# Antibody Fv design against a bacterial Cro/C1-type HTH DNA-binding domain-containing protein

Target sequence: MTDVVALRKCIEDSGMTMVFISNKTGMLRETLYNRLSDKKSDFKASEIIKLSDVLGLSNKERDAIFFANESELNSRTEDEAKEVV

Starting Fv, numbered sequentially along each chain: VH: EVQLQESGPSLVKPSQTLSLTCSVTGDSVTSKAWSWIRKFPGNKLEYMGYIYYDGDTYYHPSLKSRISITRDTSKNQHYLQLSSVTTEDTATYYCANALQGYWGEGTLVTVSA VL: DIVLTQSPATLSVTPGDSVSLSCRASQSVYKRLHWYQQKSHESPRLLIKYASTLESGIPSRFSGSGSGTDFTLSINSVETEDFGMYFCQQNEDDPITFGGGTKLEIK

Folding the sequences together gives this model.
């Protein structure tokens, strides 16, 4: 399960344009936004690798984001879902 | 705590290369993306380009043939080079990480014969 | 290039007034729209990031709203220190672009 809140924060903190991330990962912008809006969205293994590379995630950071515990995820994303745009 | 300081010449002649240094303190030049932004007379801002933590760069398409952004990790600095300048390149140049709220003081560079 | 159009170009107000500044994008930037303040002889200061997130240390009288193409920066009860230039900036698409600015001045 993906911690979408943490992932969105990584993308925001990077300062990168969404087009740059789209080009580097090979993911369409619409796909990126749809995955980021879904609190239970799962990424493909190839997408996880590319996103981790473009964002400069350590293995620990990657695992914390893309292989999050479902209980923690539901707690965080419930709070964030009230303010998701 | 993070501080950025631009340095370099304030006067450059047309056709020369403008070279500026950004010195970073309070963070590593490799831990963030760092950018160059300029403000023209008349208050127009232009995002010139940036260098990522891994050394990869992005340049504004209108500048791509004449811009280079590089870094020196041992000095904790990053650099702007803009070749073949004209009077239209007269501006205040900032180094920044704008979305983290970090801006240098800015340095006015005048291109004049 | 995504063009950001700010209006009005100049706002003349008395301290204590509440104001709204507009930024319109030529195409959707989702929520990737940011607001900066720049006073004379100073560097830009980040106020609002991602349409509505107030930057740490920025007074709560500043707020942002909008998504897509239409964005608003609001200042509730303008103080004398608020006069200066205000710029919006998008980072949805390359090149990153700024709006032309709104000058907030004392009436």
């Amino acid at each position: 399960m993906t911690d979408v809140v943490a992932l969105r924060k990584c993308i925001e903190d990077s300062g990168m344009t969404m087009v740059f991330i789209s080009n580097k990962t090979g993911m369409l912008r619409e796909t990126l936004y749809n995955r980021l809006s879904d609190k239970k969205s799962d990424f493909k293994a190839s997408e996880i690798i590319k996103l981790s590379d473009v964002l400069g995630l350590s293995n620990k950071e990657r695992d914390a984001i893309f292989f999050a515990n479902e209980s923690e995820l539901n707690s965080r994303t419930e709070d964030e879902a009230k303010e998701v745009v | 705590e993070v501080q950025l300081q631009e340095s370099g010449p304030s006067l450059v002649k047309p056709s020369q290369t403008l070279s500026l240094t950004c010195s970073v303190t309070g963070d590593s030049v490799t831990s963030k993306a760092w950018s160059w932004i300029r403000k023209f007379p008349g208050n127009k801002l232009e995002y010139m380009g940036y260098i990522y933590y891994d050394g990869d760069t992005y340049y504004h398409p209108s500048l791509k043939s004449r811009i280079s952004i590089t870094r020196d990790t041992s000095k904790n600095q990053h650099y702007l080079q803009l070749s073949s300048v004209t009077t239209e390149d007269t501006a205040t140049y900032y180094c920044a990480n704008a979305l983290q709220g970090y801006w240098g003081e800015g340095t006015l560079v005048t291109v004049s014969a | 290039d995504i063009v950001l159009t700010q209006s009005p170009a100049t706002l003349s107000v008395t301290p204590g007034d509440s104001v709204s500044l507009s930024c319109r994008a030529s195409q959707s930037v989702y929520k990737r729209l940011h607001w900066y303040q720049q006073k004379s002889h100073e560097s830009p200061r980040l106020l609002i990031k991602y349409a509505s997130t107030l930057e740490s240390g920025i007074p709560s009288r500043f707020s942002g709203s909008g998504s897509g193409t239409d964005f608003t920066l609001s200042i509730n009860s303008v103080e004398t220190e608020d006069f200066g230039m205000y710029f919006c900036q998008q980072n949805e698409d390359d090149p990153i672009t700024f709006g032309g600015g709104t000058k907030l001045e004392i009436k």

All structures and effects on binding described here came from computation, not experiment.

## 1. Light Y30L

This CDR-L1 replacement was computed to be unfavorable against the starting design, which served as the reference. Leu30 still packed on target Tyr33, as Tyr30 had, while heavy Tyr53 gained contact with target Met16 and lost a hydrogen bond to the target Asp53 backbone. An aromatic ring may suit Tyr33 better than a branched side chain.

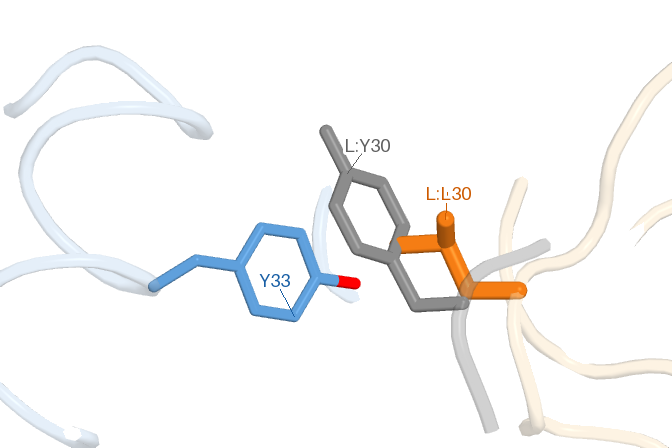
Light Y30L beside target Tyr33, with the old side chain gray, the new one orange and target residues blue. Throughout, dashed lines are the polar contacts of just the one model drawn; some don't hold up in repeat predictions, and the text doesn't count them.

## 2. Heavy Q100Y and light E92V

Computed binding went down sharply. In the reference, Gln100 (CDR-H3) hydrogen-bonded to the target Asp13 backbone. Glu92 (CDR-L3) formed a salt bridge with target Arg29, a hydrogen bond to Tyr33 and backbone bonds with Met18 and Val19. Valine cannot supply that charge, but the mutant had no reliable pose, and neither replacement could be blamed alone.

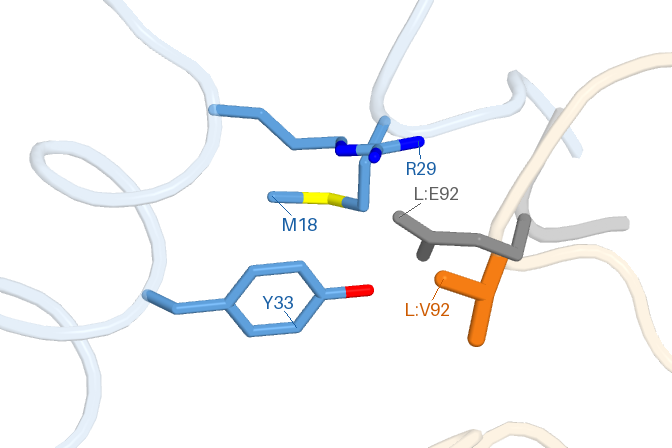
Light E92V with target Met18, Arg29 and Tyr33.

## 3. Light D94L

This CDR-L3 mutant was a far poorer predicted binder. Asp94 had both packed against and hydrogen-bonded to Thr17, in a target loop. Leucine kept only the packing, suggesting that the threonine needs a polar partner here.

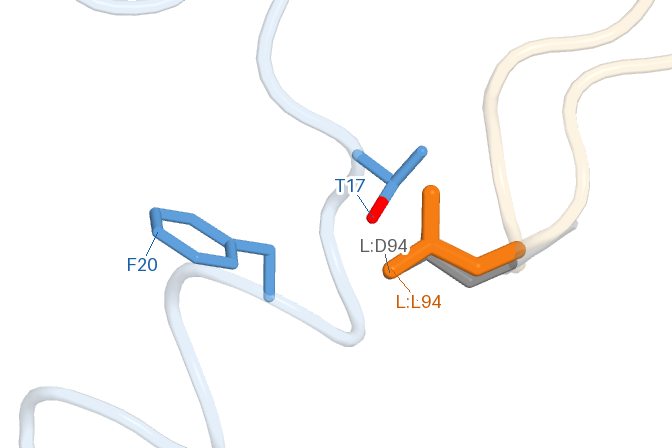
Light D94L near target Thr17 and Phe20.

## 4. Heavy Y53G and light E92F

Together these were computed to be strongly unfavorable. Tyr53 (CDR-H2) had hydrogen-bonded to the backbone of target Asp53, Val54 and Gly56, where a helix ends. Glycine removed that side chain, and phenylalanine removed the charge facing target Arg29. Either loss could have mattered, and the complex was too uncertain to interpret.

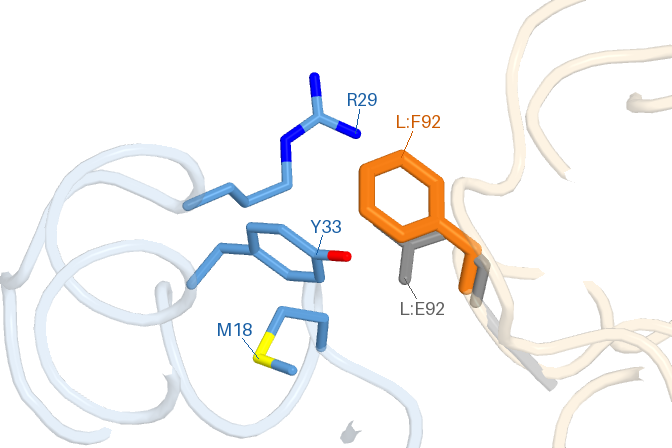
Light E92F with target Met18, Arg29 and Tyr33.

## 5. Heavy Y53L and light Y30D

The pair lowered computed binding. Leu53, whose side chain cannot hydrogen-bond, only grazed the target's helix end, while Asp30 still contacted target Tyr33. Heavy Asp54 gained a salt bridge with target Lys24 and light Glu92 packed on Met18, but these apparently did not make up for the two tyrosines.

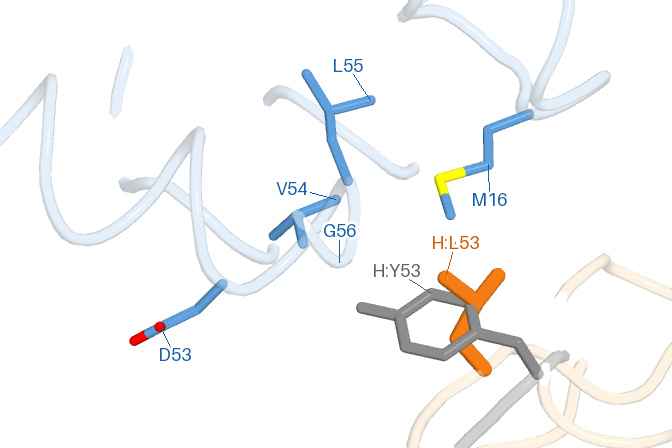
Heavy Y53L with target Met16 and Asp53 through Gly56.

## 6. Light Y30S and N91E

A much poorer predicted binder resulted. Serine removed the ring against target Tyr33, and glutamate put a charge in CDR-L3 where Asn91 had lightly touched target Gly15 through Met18. Without a dependable pose, the cause remained open.

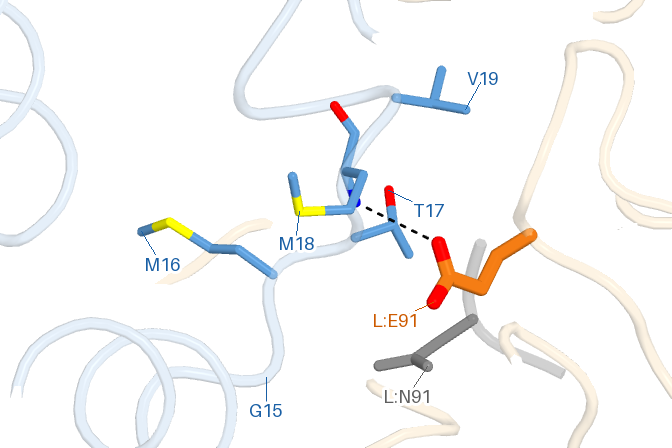
Light N91E beside target Gly15 through Val19.

## 7. Light Y30E and R32Y

Computed binding fell steeply with these CDR-L1 replacements. Arg32 had hydrogen-bonded to the target Met16 backbone and packed on Met18, contacts suited to its long, flexible side chain. Tyr30's ring was removed too, and the mutant could not be placed confidently, so the effects were inseparable.

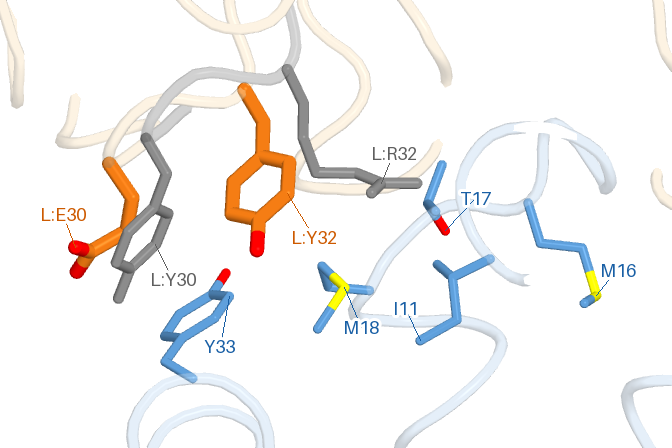
Light Y30E and R32Y with target Ile11, Met16, Thr17, Met18 and Tyr33.

## 8. Heavy Y52P and Y53H

This CDR-H2 pair was computed to be roughly neutral and was not kept. Pro52 packed on target Met16 and Phe20 as Tyr52 had, suggesting that this hydrophobic patch did not require an aromatic partner. His53 kept contact with target Gly56 but made none of the tyrosine's hydrogen bonds.

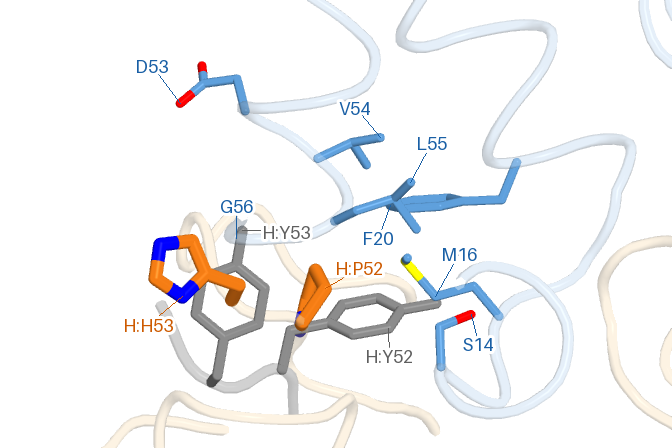
Heavy Y52P and Y53H with target Ser14, Met16, Phe20 and Asp53 through Gly56.

## 9. Light Y50V

Computed binding went up, and this CDR-L2 mutant became the reference. Val50 still packed on Glu12 in a target helix but lost the tyrosine's hydrogen bond to its backbone. Light Lys49 also came near the like-charged target Lys9. These contacts did not explain the gain.

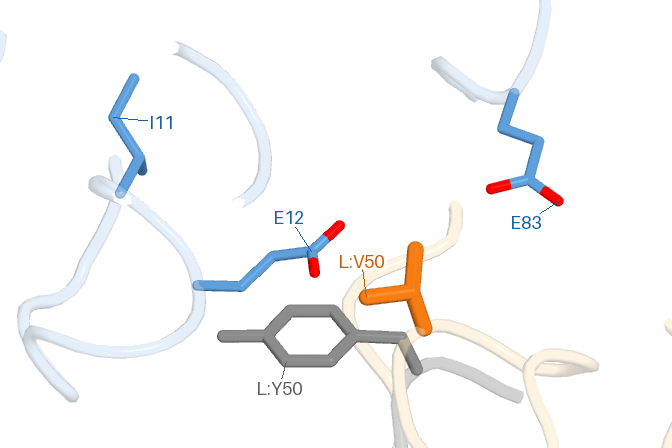
Light Y50V with target Ile11, Glu12 and Glu83.

## 10. Light N91F

The mutant was a poorer predicted binder. In the new reference, Asn91 hydrogen-bonded to the target Met16 backbone and paired backbone-to-backbone with Met18. Phe91 only brushed this stretch, whose exposed backbone probably prefers a small amide. New contacts from heavy Ala33 to target Ser14 and heavy Leu99 to target Gly15 did not compensate.

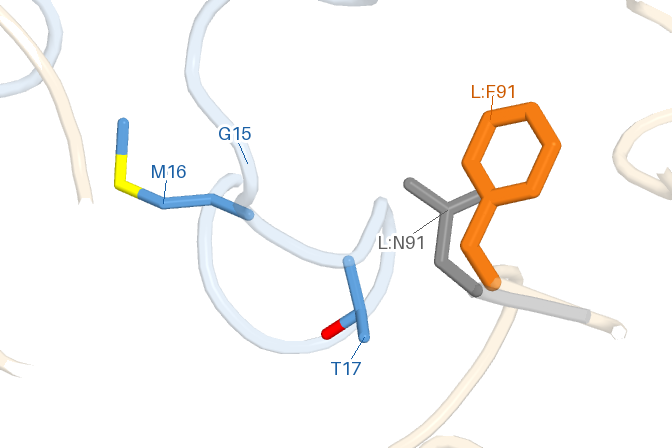
Light N91F beside target Gly15, Met16 and Thr17.

## 11. Heavy A98N

Computed binding was essentially unchanged, and the reference stayed. Neither alanine nor asparagine at this CDR-H3 position made a lasting contact with the target.

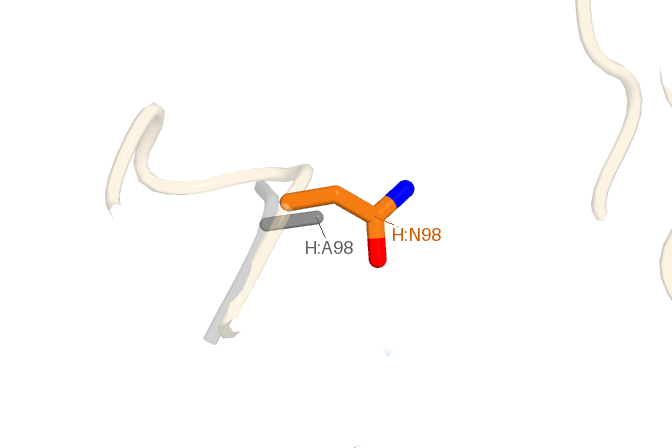
Heavy A98N, with no target residue near enough to be drawn.

## 12. Heavy Y53H

On its own, this replacement was computed to be about neutral and was not adopted. The reference's Tyr53 bonded to the target Asp53 backbone and packed on Gly56. His53 bonded to the Val54 and Gly56 backbone instead and packed on Leu55 and Gly56. Either polar ring seemed able to serve this helix end.

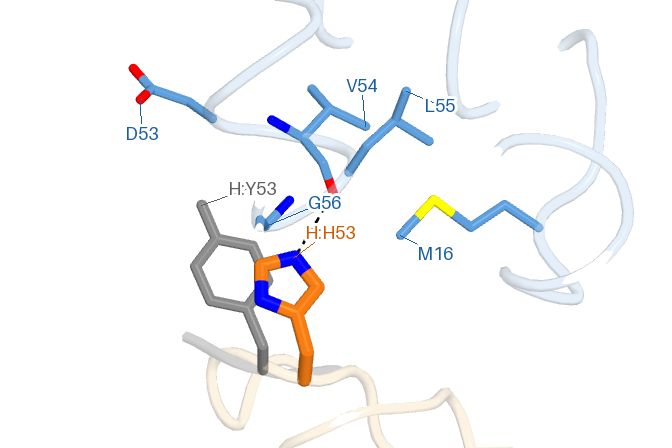
Heavy Y53H with target Met16 and Asp53 through Gly56.

## 13. Heavy A33L and Y52V

This mutant was a better predicted binder and became the reference. Ala33 (CDR-H1) had scarcely reached target Ser14, whereas Leu33 packed on Gly15 and Met16. Val52 kept the tyrosine's contacts with Met16 and Phe20. Elsewhere in the heavy chain, Tyr50 gained packing on target Phe20, Leu99 packed on Gly15, and Asp54 formed a salt bridge with Lys24. Fuller hydrophobic coverage plausibly helped, though neither replacement was tested alone.

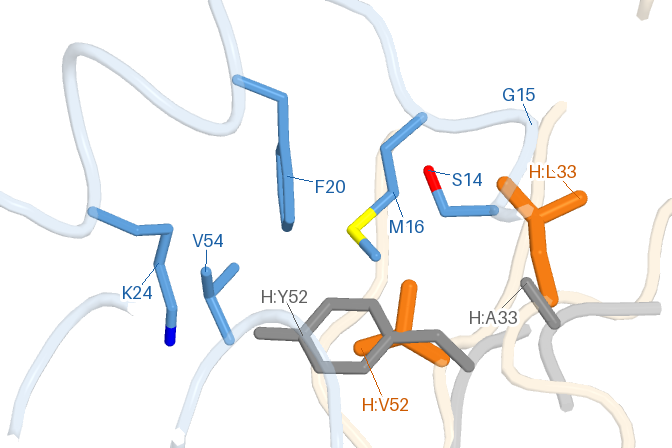
Heavy A33L and Y52V with target Ser14, Gly15, Met16, Phe20, Lys24 and Val54.

## 14. Light V50I and N91D

The combination was computed to be unfavorable. Ile50 packed on target Glu12 as valine had. Asn91's hydrogen bonds to the target Gly15 and Met16 backbone gave way to faint contact from Asp91. A carboxylate cannot donate to backbone carbonyls, which may explain the decline, although isoleucine could have contributed.

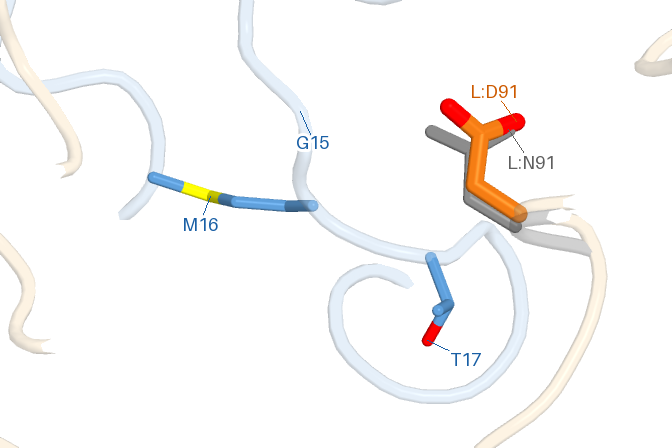
Light N91D beside target Gly15, Met16 and Thr17.

## 15. Heavy Y50R and light E92D

Computed binding rose, and both replacements were kept. Arg50 (CDR-H2) only grazed target Thr17 and Phe20, losing the tyrosine's packing on Phe20. The shorter Asp92 preserved the backbone bonds, the Arg29 salt bridge and the Tyr33 hydrogen bond, while packing on Arg29 instead of Met18 and Tyr33.

Heavy Lys32 gained a bond to the target Gly56 backbone, and light Arg32 packed on Tyr33. Heavy Val52, heavy Asp54 and light Asn91 lost their contacts with target Met16, Lys24 and Gly15, respectively. This mixed exchange left the source of the gain unclear.

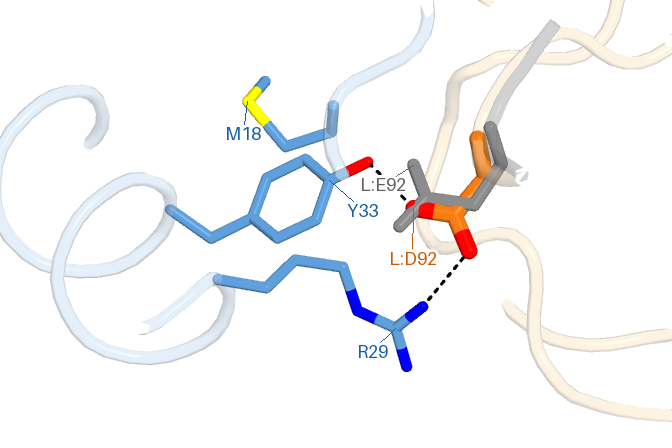
Light E92D with target Met18, Arg29 and Tyr33.

## The final design and what the predictions favor

The best design carried heavy A33L, Y50R and Y52V with light Y50V and E92D. It was a far better predicted binder than the start, with a confidently modelled interface.

Final sequence: VH: EVQLQESGPSLVKPSQTLSLTCSVTGDSVTSKLWSWIRKFPGNKLEYMGRIVYDGDTYYHPSLKSRISITRDTSKNQHYLQLSSVTTEDTATYYCANALQGYWGEGTLVTVSA VL: DIVLTQSPATLSVTPGDSVSLSCRASQSVYKRLHWYQQKSHESPRLLIKVASTLESGIPSRFSGSGSGTDFTLSINSVETEDFGMYFCQQNDDDPITFGGGTKLEIK

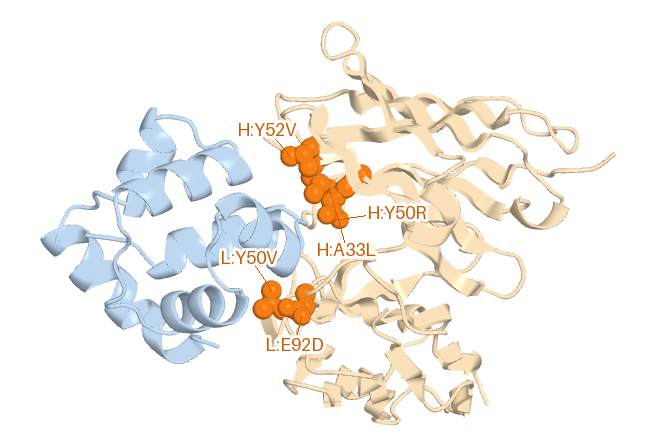
The final complex, with the target pale blue, the binder pale orange and side chains that differ from the start as orange spheres.

The predictions favored polar partners along target Gly15 through Val19: light Arg32 and Asn91 for the backbone, and light Asp94 for Thr17. They also favored an acid at light 92 facing target Arg29 and Tyr33, with light Tyr30 against Tyr33, though positions 32 and 92 were never changed alone. At light 50, valine was preferred to tyrosine against target Glu12.

On the heavy chain, the models favored Leu33 paired with Val52 near target Met16 and Phe20, and tyrosine or histidine at 53 for the helix end at Gly56. Heavy Asp56 supplied a salt bridge to target Lys24 but was never varied.

The clearest things to avoid were leucine at light 30 or 94 and phenylalanine at light 91. Evidence from paired replacements also argued against acids at light 91, nonpolar residues at light 92, and glycine or leucine at heavy 53.